# Supplementary Note: Side-Chain Changes in a Three-Helix Minibinder Against an ASCH Domain-Containing Protein

## The starting complex

The target was an ASCH domain-containing protein from an Elusimicrobiota bacterium, possibly one domain of a longer protein.

Target sequence: MSASPLRPYRIGWYGDDGLGERLIQSVLSGRKTATAAPSYDPQEGAEGELLSLVDKGGKARGTLRITAVEFRPFSSFDEALAAKLGAPLADIKAMTSFANSRPIGPDEEMRVTYFELVP

The starting binder was an 83-residue minibinder.

Starting design: SKREEEINKKLRELEEKLKKLKEELENRPLSPEELEKILEELEKIKNSLIRHVGYSVVGSPEFKAAAEAFFKAMELFRKKMRQ

Backbone model:
Amino acid sequence: MSASPLRPYRIGWYGDDGLGERLIQSVLSGRKTATAAPSYDPQEGAEGELLSLVDKGGKARGTLRITAVEFRPFSSFDEALAAKLGAPLADIKAMTSFANSRPIGPDEEMRVTYFELVP
Amino acid sequence: SKREEEINKKLRELEEKLKKLKEELENRPLSPEELEKILEELEKIKNSLIRHVGYSVVGSPEFKAAAEAFFKAMELFRKKMRQ
């Protein structure tokens, strides 16, 4: 099983002067156990899927297992979800729009992907 | 506070840069090379705005104005890329 490459998975935006690396470190430490994007975002994962967390250069930094995927309106994000996303809710709401380079409104359907780091 | 005032000054400077970029996008045809340079500047400004989220200034009028200017510039940029 060791030779089968896992599909790469990117969390956050990279090339942003170290901000992406901080997101990777939050995943590797266990502080970040979810990610969110608009439902049309092409990077998807399925419950149970194993994925290779990759950094800016494509280097594998760890293996993730998707534990759940849900769809919910952006307005439904609360502090419990924000904690899993790795930042206070107000920061999540601000950063989501910047990550997508457009305002994300309260009715936007968001795909929330939950994961755990595989040892 | 002095730190908050310094951050708000930087936010106003970013807003002014964004208004100038928006004017460039509005007022003339742009080559692919010019558009690429503008995108690089927009991305630098985006990164600077993101850095300020963690300093509890997200609700300030200065941050809101800079953020709005950024999103308007990005919308116009996308229009230019579509021809």
């Amino acid at each position: 099983m060791s030779a089968s490459p896992l599909r790469p998975y990117r969390i956050g935006w990279y090339g942003d002067d170290g901000l992406g690396e901080r997101l990777i470190q939050s995943v590797l430490s266990g502080r970040k156990t979810a990610t969110a994007a608009p439902s049309y975002d092409p990077q998807e994962g399925a419950e149970g899927e194993l994925l290779s967390l990759v950094d800016k250069g494509g280097k594998a930094r760890g293996t993730l297992r998707i534990t759940a995927v849900e769809f919910r309106p952006f307005s439904s994000f609360d502090e419990a979800l924000a904690a899993k996303l790795g930042a206070p809710l107000a920061d999540i709401k601000a950063m989501t729009s910047f990550a997508n380079s457009r305002p994300i409104g309260p009715d936007e359907e968001m795909r929330v992907t939950y994961f755990e780091l595989v040892p | 506070s002095k730190r908050e005032e310094e951050i708000n000054k930087k936010l106003r400077e970013l807003e002014e840069k964004l208004k100038k970029l928006k004017e460039e996008l509005e007022n003339r045809p742009l080559s692919p090379e010019e558009l690429e340079k503008i995108l690089e500047e927009l991305e630098k400004i985006k990164n600077s705005l993101i850095r300020h989220v963690g300093y509890s200034v997200v609700g300030s009028p200065e941050f809101k104005a800079a953020a709005e200017a950024f999103f308007k510039a990005m919308e116009l940029f996308r229009k230019k890329m579509r021809q």

The structures and the outcomes reported here are all computational predictions; neither was measured in an experiment.

In the starting model, the binder's helices 2 and 3 and the loop between them covered the target, while helix 1 made no steady contact. Target Phe98 was the hub. From helix 2, binder Lys46, Leu49 and Ile50 packed against it; from helix 3, Phe63, Ala67, Phe70 and Phe71 did the same. At one edge, Asn47 and Arg51 lay near the target's acidic Asp16 and Asp17. At another, Met74 and Arg78 reached target Ser101. The connecting loop placed Val53 on Asp91 and Val58 on Ala94.

Mutations were tested in sequence, each candidate being compared with the incumbent, the best design up to that point.

## Helices 2 and 3 around Phe98

The first candidate carried Leu49→Phe + Phe63→Tyr + Phe71→Ile. It was strongly disfavored by the calculation, and the starting design remained the incumbent. All three binder residues had packed on target Phe98, and Phe71 also covered Ser97, Ser101, Arg102 and Pro103. With the mutations, the model no longer settled on a reliable placement, so there were no new contacts to interpret. The three changes altered size, polarity and aromaticity at once, and the candidate could not show which mattered most.

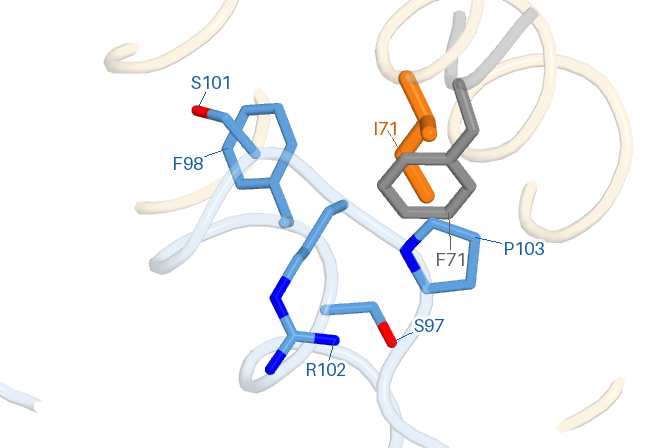
Close-up of Phe71→Ile, with the old side chain in gray, the new one in orange and target residues Ser97, Phe98, Ser101, Arg102 and Pro103 in blue. Each close-up shows one of several predicted models, with close polar atoms joined by dashes; some don't hold up in repeat predictions, and the text doesn't count them.

The next candidate had a single mutation, Leu49→Ile on helix 2. It outperformed the incumbent in silico and took its place. Residue 49 packed on target Phe98 both before and after, so an oily side chain was kept there. Nearby, the side chain of binder Lys46 gained a hydrogen bond to the backbone of Phe98, and Phe63 gained packing on Ala94. The benefit may have come from a slightly better fit of the differently branched side chain, although the contact at position 49 itself did not change in kind.

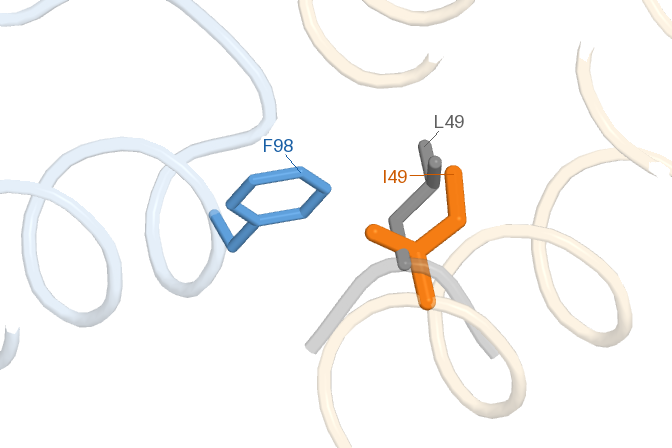
Close-up of Leu49→Ile beside target Phe98.

Phe77→Leu, on helix 3, was tried next. It was predicted to be tolerated, with a ranking about level with the incumbent, which was retained. Neither Phe77 nor its replacement held a steady contact with the target. Met74 lost its packing on target Ser101 in the new model, but this did not noticeably alter the ranking. A position away from the target would be expected to have little direct influence on binding.

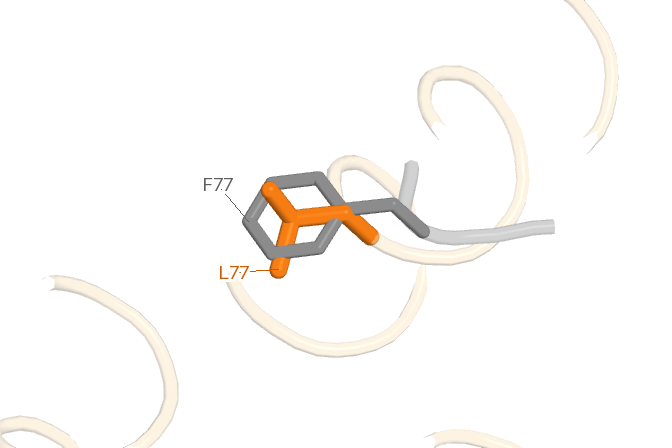
Close-up of Phe77→Leu, where no target residue is close enough to be drawn.

## The acidic edge, Ser101 and the connecting loop

Another candidate combined Arg51→His on helix 2 with Gly54→Asn in the loop. It ranked worse than the incumbent, which stayed in place. Arg51 had made only light contact with target Asp17, Leu19 and Arg22; His51 grazed Asp17 and Gly18 instead. Asn54 shifted from the edge of Asp91 to that of Arg22. Binder Tyr55 gained packing on Ala87 and Asp91, but Val53 lost its contacts with Asp91 and Met95, and the Lys46 hydrogen bond moved from the backbone of Phe98 to that of Ala99. Histidine is less reliably charged than arginine, which may have weakened the match to Asp17, though the loop change could equally have contributed.

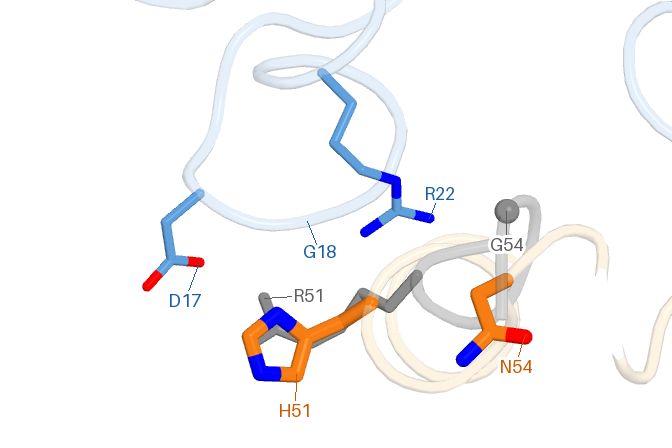
Close-up of Arg51→His + Gly54→Asn, with the old binder laid onto the new pose and target residues Asp17, Gly18 and Arg22 shown.

Asn47→Leu + Phe70→Ile + Met74→Gln followed. This candidate was much less likely to bind, by the model, and the incumbent was kept. Asn47 had sat lightly among target Trp13, Gly15, Asp16 and Leu19; Phe70 had packed on Phe98 and Ser101, and Met74 on Ser101. The mutant complex had no dependable pose. Replacing polar Asn47 near an acidic residue, removing an aromatic ring and making position 74 polar are all plausible causes, and the combination did not separate them.

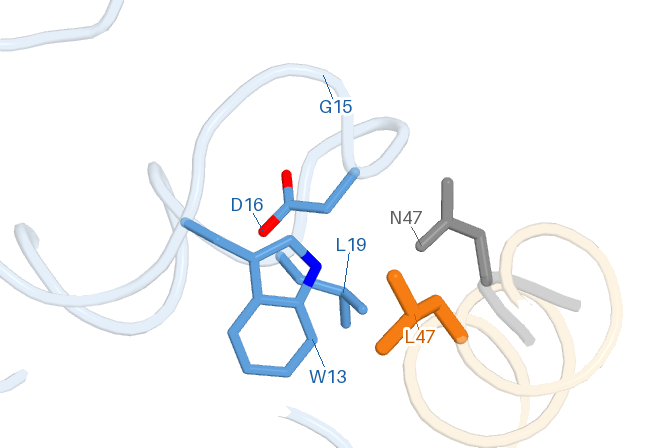
Close-up of Asn47→Leu, with the variant laid onto the earlier design's pose near target residues Trp13, Gly15, Asp16 and Leu19.

The loop was revisited with Val53→Ile + Tyr55→Arg, joined by Met81→Gln on helix 3. Together they were predicted to be advantageous, and this candidate became the incumbent. Val53 had packed on target Asp91 and Met95; the larger Ile53 kept both and added Ala94. Arg55, by contrast, came near target Arg22, a pairing of like charges that would not be expected to help. Residue 81 had no steady target contact in either form. The extra hydrophobic reach of Ile53 offers a reasonable explanation, but it was not tested alone.

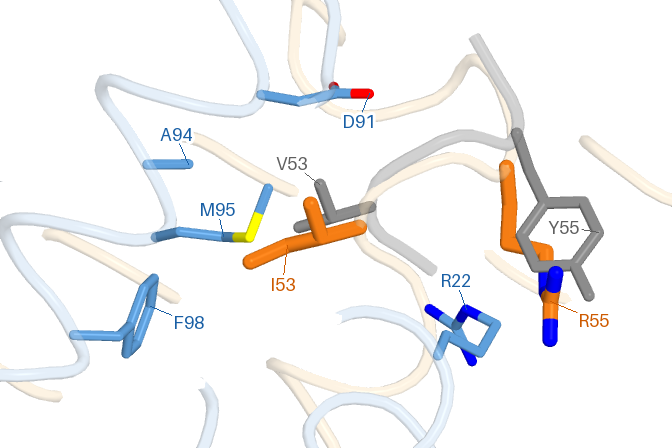
Close-up of Val53→Ile + Tyr55→Arg, with target residues Arg22, Asp91, Ala94, Met95 and Phe98.

## The aromatic side chains of helix 3 and their neighbors

Phe63→Tyr was then paired with Phe71→His. The pair was predicted to be highly damaging, so the incumbent did not change. Phe63 had packed on target Ala94 and Phe98, while Phe71 spanned Ser97, Phe98, Ser101, Arg102 and Pro103. No trustworthy arrangement emerged for the mutant. Both replacements kept a ring but added polarity where the incumbent presented a purely hydrocarbon surface, a likely drawback, with the share of each unknown.

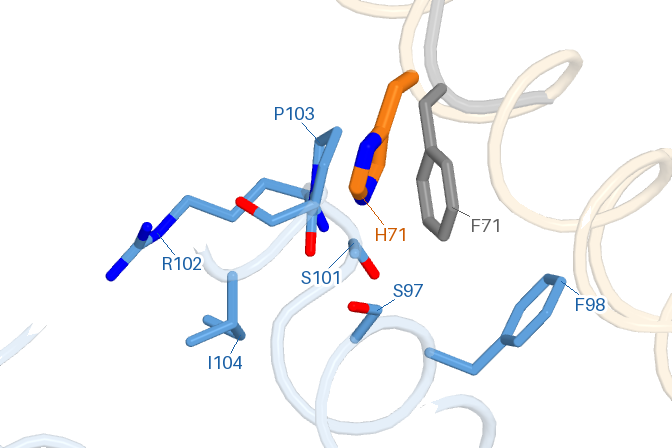
Close-up of Phe71→His, with the variant laid onto the earlier design's pose near target residues Ser97, Phe98, Ser101, Arg102, Pro103 and Ile104.

Ile49→Leu + Phe70→Met came next, restoring the original residue at position 49. It ranked far worse than the incumbent and was not carried forward. Ile49 had packed on target Phe98, and Phe70 on Phe98 and Ser101; the model found no reliable pose for the replacements. Methionine is hydrophobic but not aromatic, so losing the ring at position 70 may have mattered, although the change at position 49 came with it.

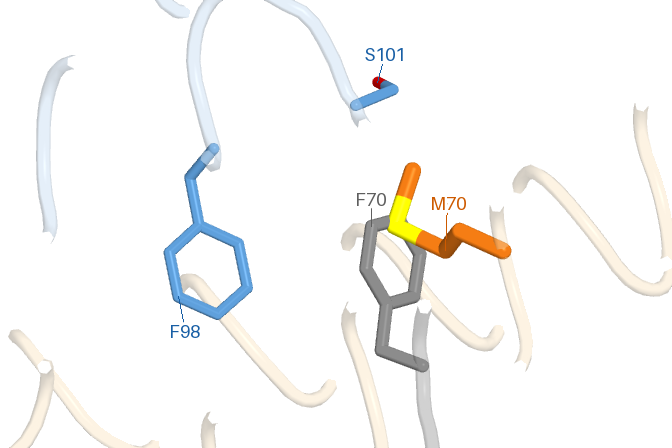
Close-up of Phe70→Met, with the variant laid onto the earlier design's pose near target residues Phe98 and Ser101.

A further candidate joined Ile53→Lys in the loop to Phe71→Val on helix 3. The calculation disfavored it heavily, leaving the incumbent unchanged. Ile53 had packed on target Asp91, Ala94 and Met95, and Phe71 on its broad patch from Ser97 to Pro103. Neither new side chain could be placed with confidence. Lysine gave up hydrophobic character at one site and valine gave up size and aromaticity at the other; either could have contributed.

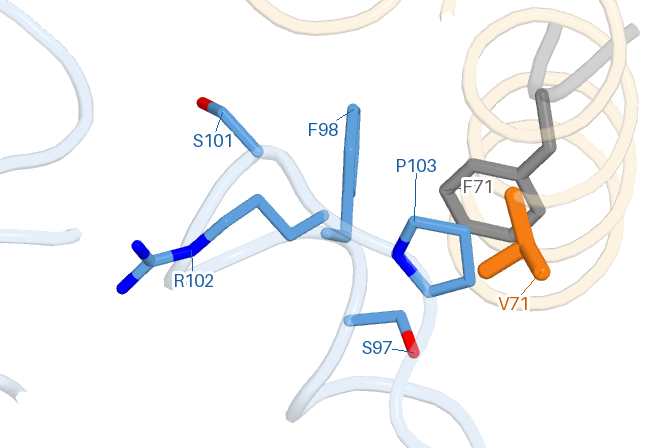
Close-up of Phe71→Val, with target residues Ser97, Phe98, Ser101, Arg102 and Pro103.

Ile50→Met on helix 2 was tested with Arg55→Met in the loop. The candidate was more likely to bind, by the model, and became the new incumbent. Ile50 had packed on target Leu19 and Phe98; Met50 kept both and added Trp13. Met55 had no steady contact, but the mutation removed the like charge facing Arg22. Elsewhere, Lys46 gained packing on Trp13, while Asn47 gained packing on Leu19 and a hydrogen bond to Asp16. The longer, flexible Met50 may have helped, but the relief of charge at position 55 was not separated from it.

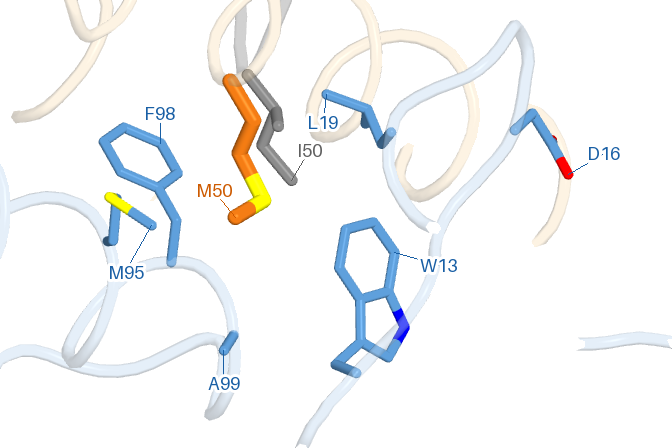
Close-up of Ile50→Met, with target residues Trp13, Asp16, Leu19, Met95, Phe98 and Ala99.

Phe63→Ile was examined on its own. It greatly underperformed in silico, and the incumbent was retained. Phe63 had packed on target Ala94 and Phe98, and the model could not place the isoleucine version confidently. Because this was the only mutation, the predicted loss could be assigned to position 63: a hydrophobic side chain was apparently not enough without the aromatic ring.

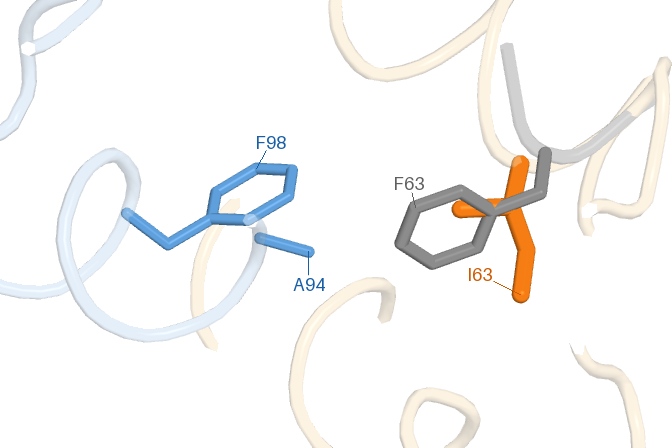
Close-up of Phe63→Ile, with target residues Ala94 and Phe98.

## The Ala90–Ala94 face and more distant positions

Glu23→Asp on helix 1 accompanied Val58→Lys in the loop before helix 3. The candidate ranked worse, and the incumbent stood. Residue 23 had no steady target contact in either form. Val58 had packed on target Ala90 and Ala94; Lys58 instead formed a salt bridge with Asp91. Meanwhile Arg51 lost its salt bridge with Asp17, and Phe63 lost its packing on Ala94. The new charge pair probably did not repay the lost hydrophobic contact.

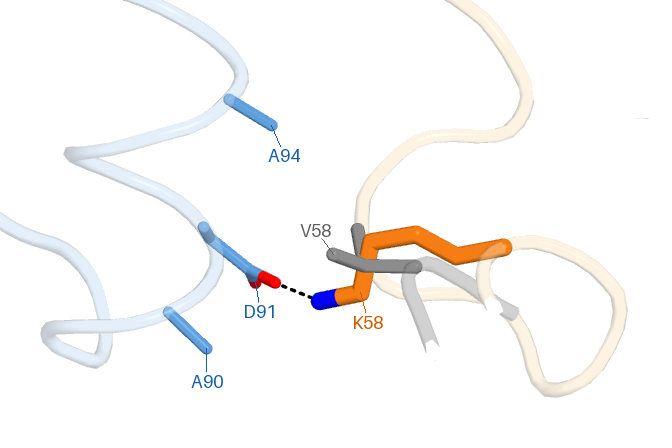
Close-up of Val58→Lys from the candidate that also carried Glu23→Asp, with target residues Ala90, Asp91 and Ala94.

Val58→Lys appeared again, now with Ala69→Leu + Phe77→Leu on helix 3. This combination was predicted to be severely damaging, and the incumbent held. Lys58 again exchanged packing on Ala90 and Ala94 for a salt bridge with Asp91. Ile53 gained packing on Phe98, but Lys46 lost Trp13 and Asn47 lost its hydrogen bond to Asp16. Residues 69 and 77 touched nothing steadily before or after, so the contacts did not explain the full size of the drop.

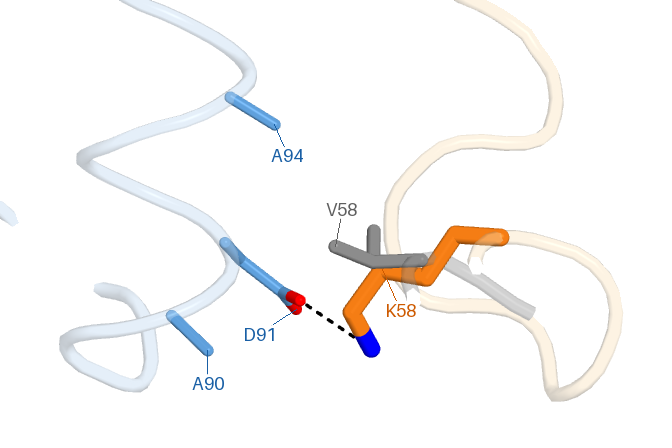
Close-up of Val58→Lys from the candidate that also carried Ala69→Leu + Phe77→Leu, with target residues Ala90, Asp91 and Ala94.

Lys10→Ile on helix 1 was combined with Leu30→Pro in the loop that follows it. The pair made almost no difference to the predicted ranking, and the incumbent was kept. Neither position had a steady target contact in either version, which fits the small effect.

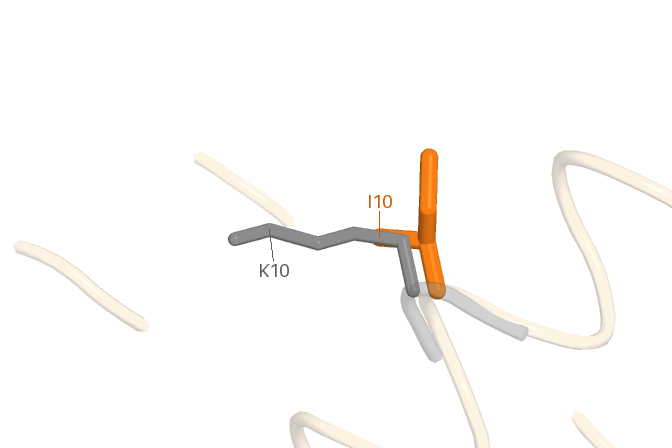
Close-up of Lys10→Ile, where no target residue is close enough to be drawn.

Position 63 was then changed alone once more, by Phe63→Trp. The candidate ranked far worse than the incumbent, which was not replaced. Trp63 still packed on target Ala94 and Phe98, but neighboring Val58 lost its contacts with Ala90 and Ala94. The bulkier ring system may have crowded its surroundings, so keeping an aromatic side chain was not sufficient here.

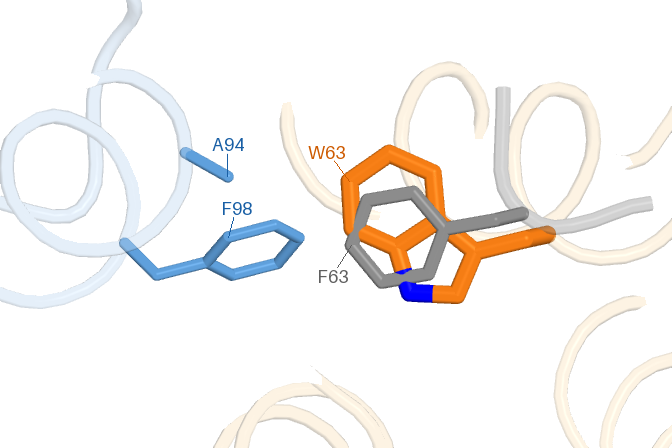
Close-up of Phe63→Trp, with target residues Ala94 and Phe98.

Gly54→Arg + Val58→Trp altered two positions in the loop. The calculation disfavored the candidate by a wide margin, and the incumbent remained. Gly54 had only brushed target Asp91, and Arg54 had no steady contact. Trp58 kept Ala94 and gained Asp91 but lost Ala90. At the acidic edge, Asn47 lost its hydrogen bond to Asp16 and its packing on Leu19, and Arg51 lost its salt bridge with Asp17. The much larger Trp58 may have disturbed the fit, though Arg54 could have shared in the effect.

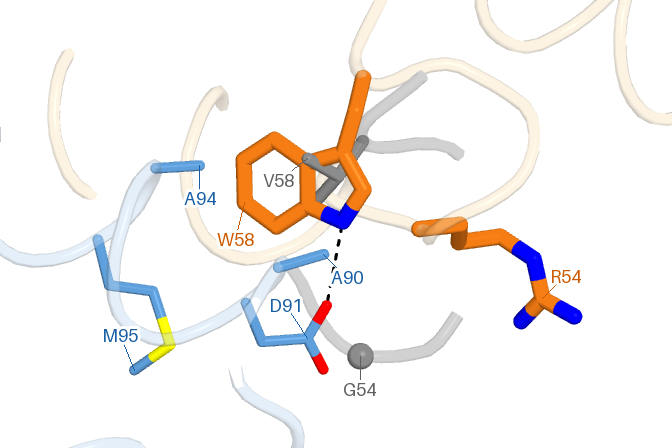
Close-up of Gly54→Arg + Val58→Trp, with target residues Ala90, Asp91, Ala94 and Met95.

## The final design

The best design overall was therefore the one that introduced Ile50→Met + Arg55→Met. Relative to the start, it carried Leu49→Ile, Ile50→Met, Val53→Ile, Tyr55→Met and Met81→Gln. It ranked far better than the starting design in silico, and its interface was modelled with confidence; whether it binds in reality is unknown.

Final design: SKREEEINKKLRELEEKLKKLKEELENRPLSPEELEKILEELEKIKNSIMRHIGMSVVGSPEFKAAAEAFFKAMELFRKKQRQ

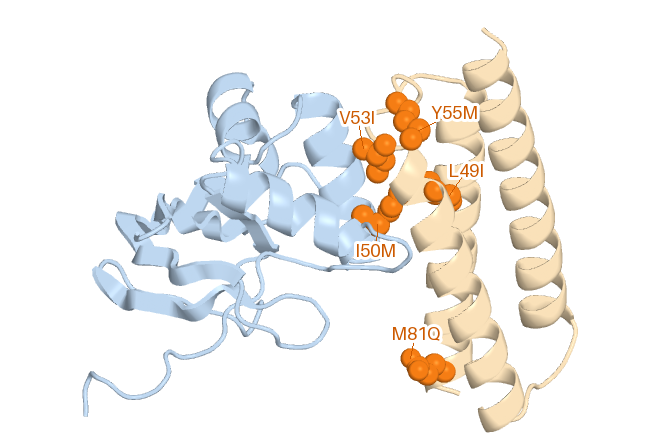
The whole final complex, with the target in pale blue, the binder in pale orange and the side chains that differ from the start as orange spheres.

## What this target wants from a binder

The predictions favored a hydrophobic surface built around target Phe98. The clearest requirement was phenylalanine at binder position 63: isoleucine and tryptophan each ranked far worse there alone, and tyrosine appeared only in candidates that fared poorly. Phenylalanine also looked preferable at positions 70 and 71, but every replacement there came with other mutations, so that evidence is weaker.

On helix 2, isoleucine was favored over leucine at position 49 when tested directly. Methionine at position 50 extended the packing to Trp13 and belonged to a successful pair. In the loop, a hydrophobic residue suited position 53, with isoleucine reaching Ala94 as well as Asp91 and Met95. Valine appeared best at position 58; lysine and tryptophan there both accompanied predicted losses, even though lysine gained a salt bridge.

Polar and charged groups seemed most useful at the rim. The final model retained Asn47 beside Asp16, Arg51 paired with Asp17, and Lys46 and Arg78 hydrogen-bonded at Ser101. Positive charge near target Arg22 is best avoided on general grounds, although the candidate that introduced it still improved. Positions without target contact were often forgiving, but not a guaranteed safe choice in combination.